The target is a bacterial protein containing an Xcc1710-like domain. Its binding site runs from nonpolar loop and helix surfaces, across exposed strands, to a helix bearing both aliphatic and charged side chains.

Target sequence: MKLHADRAEGVNVIHACEPGSVSVNGVAYTHSILIPPTGPVQPWEPAALADLTEAHFAPLVAARPEVVVFGSGTTLRFPPPAVLRELMGARIGVESMDTAAACRTFNILVGEGRQVWAALLIGR

Starting binder, a helical minibinder of 65 residues: DDDDDYYYLNYKVSKEIYKLAEKRGDKELMEAIVEKAKKQAKIEKKKKKISRKFLKFLKFLKSRQ

Co-folded model of the target and the binder:
Amino acid sequence: MKLHADRAEGVNVIHACEPGSVSVNGVAYTHSILIPPTGPVQPWEPAALADLTEAHFAPLVAARPEVVVFGSGTTLRFPPPAVLRELMGARIGVESMDTAAACRTFNILVGEGRQVWAALLIGR
Amino acid sequence: DDDDDYYYLNYKVSKEIYKLAEKRGDKELMEAIVEKAKKQAKIEKKKKKISRKFLKFLKFLKSRQ
Repeated sequence: MKLHADRAEGVNVIHACEPGSVSVNGVAYTHSILIPPTGPVQPWEPAALADLTEAHFAPLVAARPEVVVFGSGTTLRFPPPAVLRELMGARIGVESMDTAAACRTFNILVGEGRQVWAALLIGR
Repeated sequence: DDDDDYYYLNYKVSKEIYKLAEKRGDKELMEAIVEKAKKQAKIEKKKKKISRKFLKFLKFLKSRQ
């Protein structure tokens, strides 16, 4: 049976979350990232909540996850509604948290086999 | 109405996350979810509109304390 081997391979796991750094599968990222449930971690352009635009969420709309876990940095902040309109139109839920909580949430949901993406602000 | 749903589009998912954190004994995540709900409640009170879905979620969190 290949099912268990496939699940064990390629599932992203967040191993550490520190101020300014997130470690995924043993690789440390000091810039914002998008984390799919499987496959490569993607760079994400915004460094802070004030940088967010609707275009920044287009990859997430295209991926059509069950849910997006958004990490707002070291403190909890909610993205402006305008930047999330396409996700909301697609009925893709967004769970906004500080980045540390988002990391823990991502691991829980991906471990349950959910199609979750993390969108993490990691910055200055 | 639609703005209220925007901030907590799917409290079902928020409740599921809390239950999973509880099952794992992840008290830090449980506390983070409660703090998130408190912040959301402040936002909804400022807008003078608290959604029925959010009130159900607040009631759920209170029952687990």

Residues numbered above 65 here are the target's, and the rest are the binder's. All structures and binding effects described, however plausible, are computed predictions rather than measurements. Each mutant is built on the best design so far, and its swaps carry forward only where stated.

The first mutant combines E16Q and L20F in the binder's first helix, where Glu16 forms a salt bridge with target Arg114 and Leu20 rests against Ile108 and Glu112. The pair is predicted to be a setback. Phe20 adds contact with Leu109, but Gln16 only hydrogen-bonds to Arg114, so losing the charge pair may outweigh the extra packing.

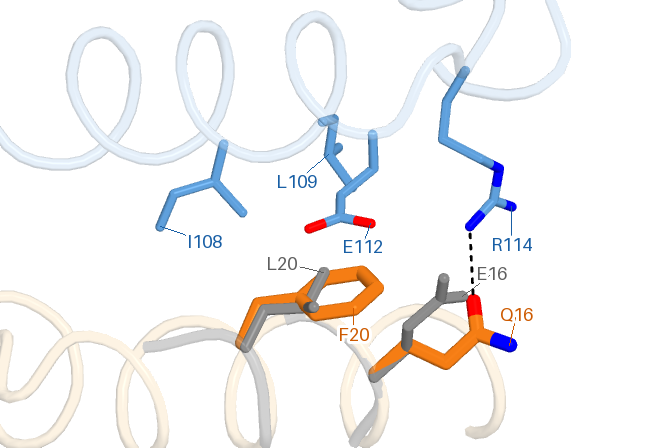
L20F and E16Q beside target Ile108, Leu109, Glu112 and Arg114, with old side chains gray, new ones orange and target residues blue. Each close-up shows one of several predicted models, with close polar atoms joined by dashes; the text follows the consensus of the predictions, so the two can differ.

R24Y and D26W replace an arginine lying against target Ile108 and a loop aspartate paired with Arg104. This mutant's affinity is estimated to be far lower than that of the best design so far. No reliable binding orientation emerges, possibly because a bulky indole is poorly accommodated beside Arg104.

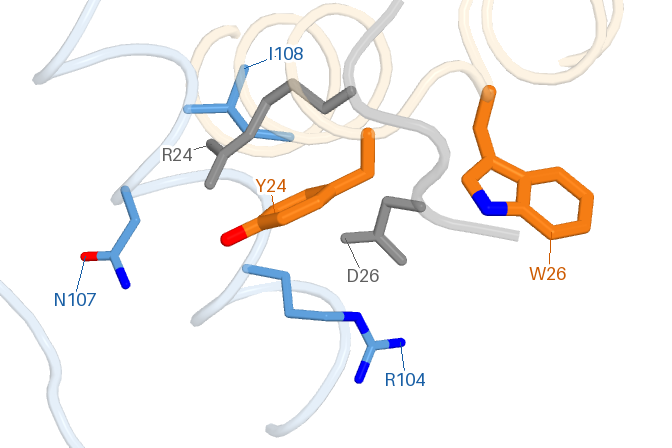
D26W and R24Y laid onto the earlier pose, near target Arg104, Asn107 and Ile108.

L9R and V13I alter first-helix residues that only graze the target, Leu9 at Met88, Arg91 and Gly93, and Val13 at Val67 and Glu95. The predicted effect is stronger binding, and both swaps are kept. The binder shifts, Ile13 settles against Val67, and Tyr8 replaces Tyr6 against Met88. Arg9 has no stable contact, so better nonpolar filling by isoleucine is a plausible, though not isolated, cause.

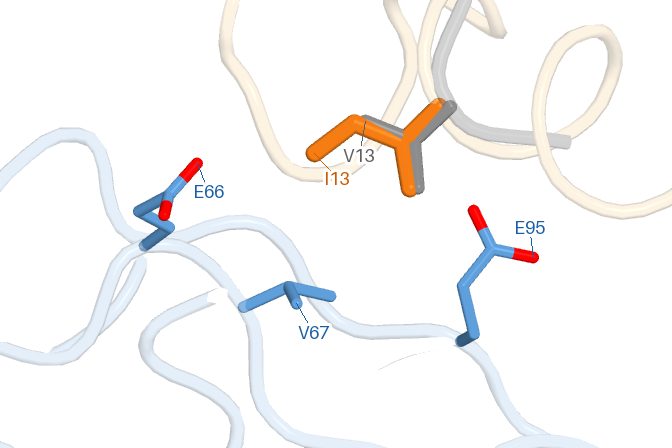
V13I with target Glu66, Val67 and Glu95.

Y8F and R24F change the tyrosine on target Met88 and the arginine on Ile108, which now also pairs with Glu112. Relative to the best design so far, the modelled interaction is neither stronger nor weaker. Phe8 skims Gly93 and Val94, Phe24 skims Ile108 and Glu112, and binder Asp26 gains packing against Arg104. The original contacts appear replaceable.

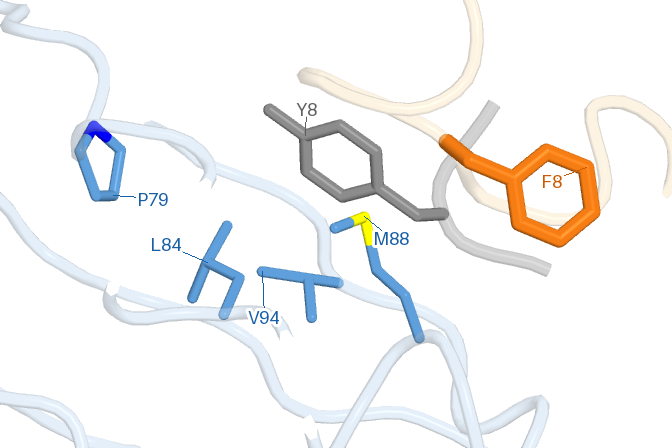
Y8F with target Pro79, Leu84, Met88 and Val94.

The next mutant carries I17S, R24K and E28W. Ile17 sits against target Glu95, Thr105 and Leu109, Arg24 meets Ile108 and Glu112, and second-helix Glu28 forms a salt bridge with Arg104. The combination is expected to be a large setback. The binder cannot be placed with confidence. Serine may leave a nonpolar patch unfilled, and tryptophan gives up a charge pair, but their effects cannot be separated.

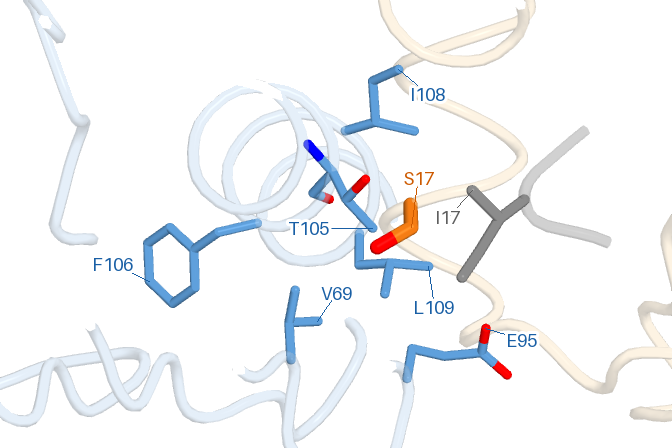
I17S laid onto the earlier pose, near target Glu95, Thr105 and Leu109.

Y8L and K39W replace the tyrosine on target Met88 and a second-helix lysine lying along Leu76. Affinity is estimated to fall far below that of the best design so far. Leu8 makes no lasting contact, and Trp39 meets Phe78 in a shifted pose. Binder Glu28 and Leu29 lose their packing against Arg104, and Lys36 leaves Leu76, suggesting that the indole displaces the second helix.

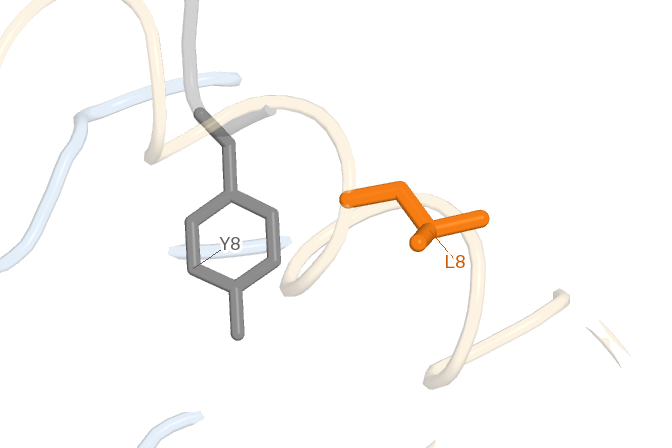
Y8L, with the old binder laid onto the new pose.

Y7E, Y8I and D26Q alter the tyrosines touching target Arg91 and Met88 and the aspartate paired with Arg104. The computed effect is that binding stays about the same. The binder shifts, positions 7 and 8 disengage, and Lys39 leaves Leu76. New contacts may compensate: Gln26 reaches Ile108, Tyr6 returns to Met88, and Asn10 hydrogen-bonds to the Val94 backbone.

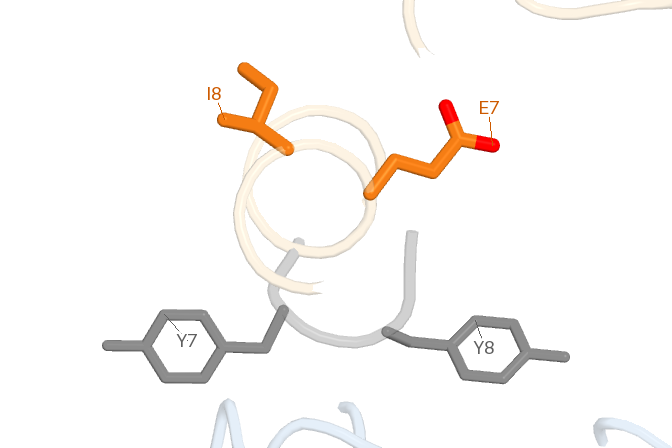
Y8I and Y7E, with the old binder laid onto the new pose.

R24F and K39W together replace the arginine at target Ile108 and Glu112 and the lysine at Leu76. Compared with the best design so far, the predicted interaction is much weaker. Phe24 keeps only Ile108, while Trp39 covers Leu76 and Phe78. The pose shifts, costing packing at Arg104 and the hydrogen bond from binder Lys36 to the Ser96 backbone. Because R24F is tolerated alongside Y8F, tryptophan is the likelier cause.

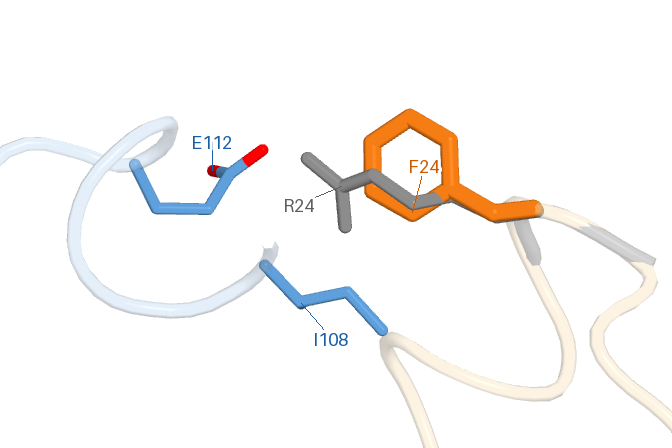
R24F with target Ile108 and Glu112.

Y7F and Y8L change the neighboring tyrosines that lean on target Arg91 and Met88. The prediction is a wash. Leu8 has no steady partner, but Phe7 takes over Met88, suggesting that several positions on this helix can cover the methionine.

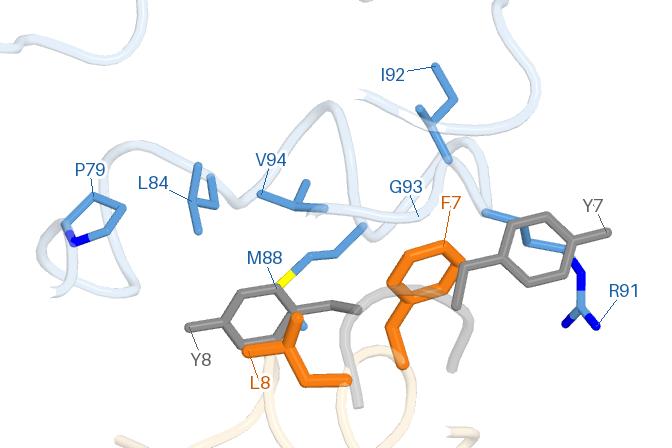
Y7F and Y8L near target Leu84, Met88, Arg91 and Val94.

S14N and D26W replace a first-helix serine hydrogen-bonded to target Glu95 and the loop aspartate at Arg104. The mutant's estimated affinity is far lower than that of the best design so far. Its placement is uncertain, as with the earlier D26W mutant. That recurrence points to excess bulk in the loop, although disturbing the serine's hydrogen bond could contribute.

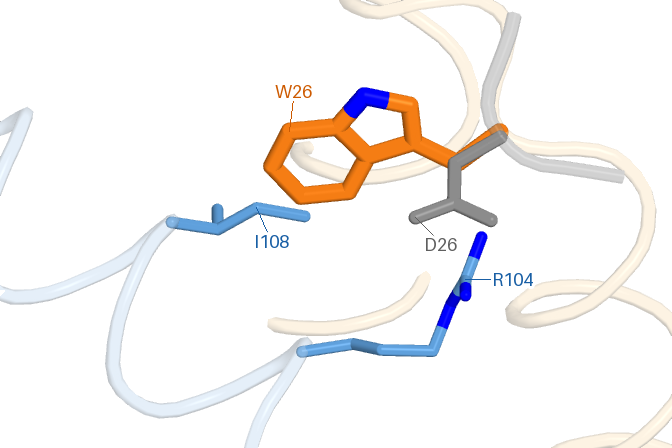
D26W laid onto the earlier pose, beside target Arg104 and Ile108.

Y6F and K36Q span two helices. Tyr6 brushes target Met88, while Lys36 lies against Leu76, Phe78 and Ser96, pairs with Glu95 and hydrogen-bonds to the Ser96 backbone. Binding is predicted to get stronger, and both swaps are retained. Gln36 preserves the Leu76 and Phe78 contacts and the backbone bond, binder Arg9 now pairs with Glu95, and Phe6 has no stable contact. A neutral amide may suffice here when another residue supplies the charge, though neither swap is tested alone.

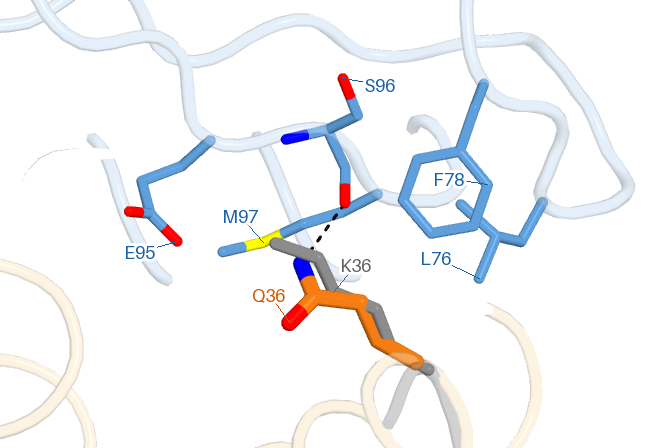
K36Q with target Leu76, Phe78, Glu95 and Ser96.

Y8F and L29P come next. Tyr8 touches target Met88 and now shares a backbone hydrogen bond with Val94, while second-helix Leu29 rests on Ala101 and Arg104. The pair is computed to be a setback. Phe8 disengages, Pro29 trades Ala101 for Ile108, and binder Gln36 and Lys39 each lose an interaction with Leu76. Proline, lacking a backbone amide hydrogen, may distort the helix, and binder Glu28 now approaches the like-charged Asp98.

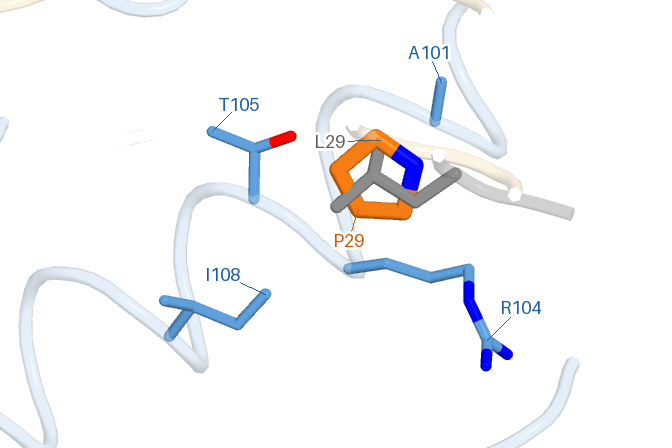
L29P with target Ala101, Arg104, Thr105 and Ile108.

N10Y and I13R replace a first-helix asparagine lightly touching target Gly93 and Glu95 and the isoleucine on Val67. Affinity is estimated to be far below that of the best design so far. Tyr10 reaches Phe78, Glu95 and Ser96, and Arg13 retains Val67 but lies near Arg114. The shifted pose also takes binder Arg9 from Glu95 toward Arg91 and pulls Tyr8 off Met88 and Ile43 off Phe78. Charge repulsion and added bulk probably outweigh the new contacts.

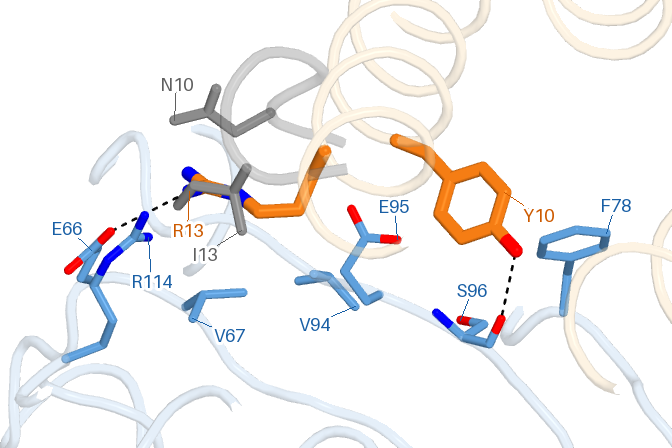
I13R and N10Y near target Val67, Phe78, Glu95 and Arg114.

R24Y and K39F change the arginine on target Ile108 and the lysine that now contacts Leu76 and Phe78 and hydrogen-bonds to the Leu76 backbone. The expected effect is neither stronger nor weaker binding. Tyr24 hydrogen-bonds to Glu112, which also pairs with binder Lys23. Phe39 keeps both nonpolar contacts, so a single ring may fit where tryptophan seems too large.

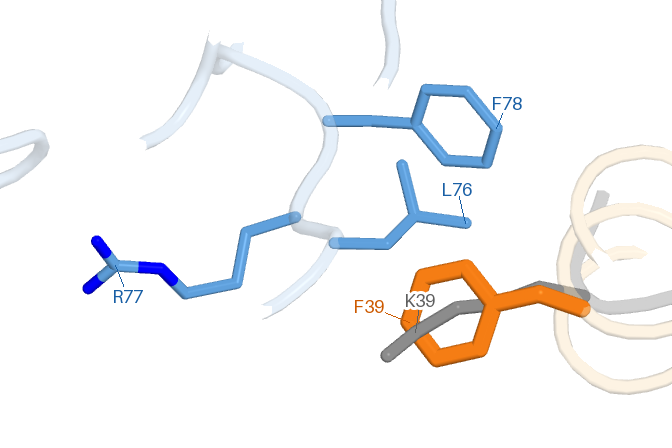
K39F with target Leu76, Arg77 and Phe78.

D2E and D3E at the binder's amino terminus, with I33V in its second helix, alter residues that have no persistent target contact. Relative to the best design so far, they make the modelled interaction weaker. Glu3 meets Met88, Glu2 grazes Met88 and Gly89, and Val33 grazes Met97. As the binder shifts, Phe6 settles onto Leu84, Met88 and Val94, but Tyr8 loses Met88, Arg9 loses Glu95 and Leu29 loses Ala101. These mixed changes do not clearly explain the result.

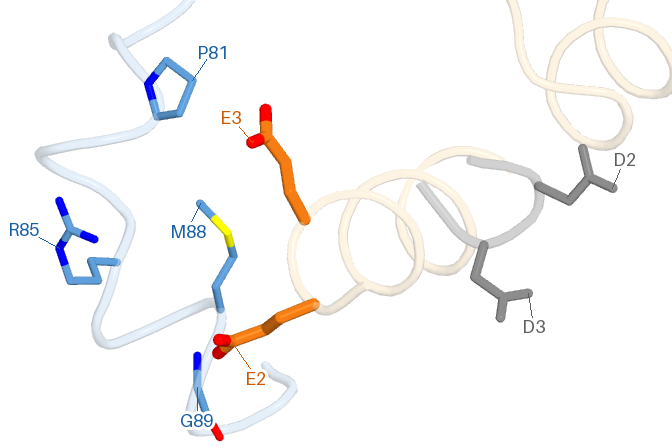
D2E and D3E near target Pro81, Arg85, Met88 and Gly89, with the old binder laid onto the new pose.

D3E, Y8D and K53E replace the tyrosine at target Met88 and Val94 and two residues without steady contacts, Asp3 and third-helix Lys53. The combination is predicted to be an improvement, and all three swaps are kept. Glu3 lies against Pro81 and Met88, and Phe6 against Leu84, Met88 and Val94, while Asp8 and Glu53 have no stable partners. Arg9 loses its salt bridge and Lys39 its backbone bond, but Leu29 stays on Ala101. The gain may come from covering the Met88 patch while the second helix remains seated.

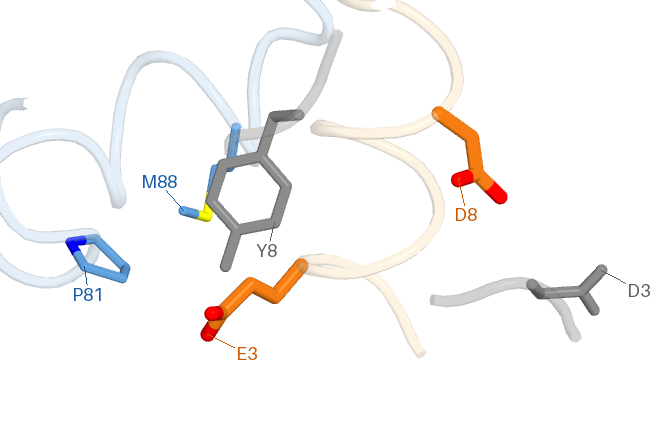
Y8D and D3E near target Pro81 and Met88, with the old binder laid onto the new pose.

This mutant is the best design overall, carrying D3E, Y6F, Y8D, L9R, V13I, K36Q and K53E. Its interface is modelled with confidence, and it is predicted to bind far better than the starting design.

Final sequence: DDEDDFYDRNYKISKEIYKLAEKRGDKELMEAIVEQAKKQAKIEKKKKKISREFLKFLKFLKSRQ

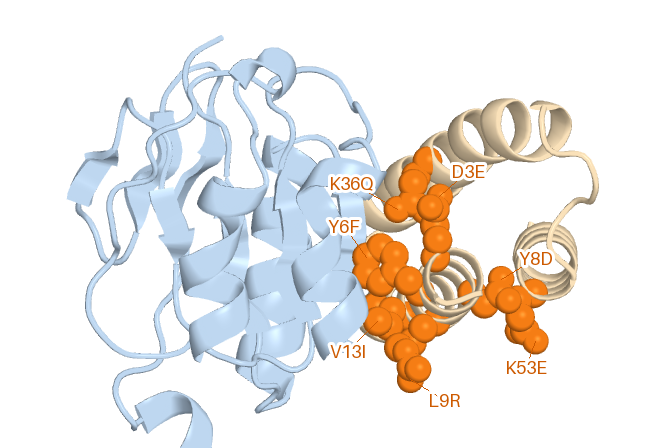
The final complex, with the target pale blue, the binder pale orange and side chains that differ from the start as orange spheres.

For this target, the predictions favor a nonpolar face on the binder's first helix: Phe6 on the Met88 patch, Ile13 on Val67, Ile17 on Thr105 and Leu109, and Leu20 on Ile108. The second helix adds Leu29 at Ala101, and Gln36, Lys39 and Ile43 around Phe78, with Gln36 also bonding to the Ser96 backbone. The favored polar partners are acidic Glu16 for target Arg114, Asp26 and Glu28 for Arg104, and a small hydrogen-bond donor, Ser14, for Glu95. Binder positions 7, 8 and 24 appear permissive. Although every swap is tested in company, the predictions argue against tryptophan at 26 or 39, proline at 29, serine at 17, loss of the charge at 16, and a bulky residue at 10 combined with a positive charge at 13.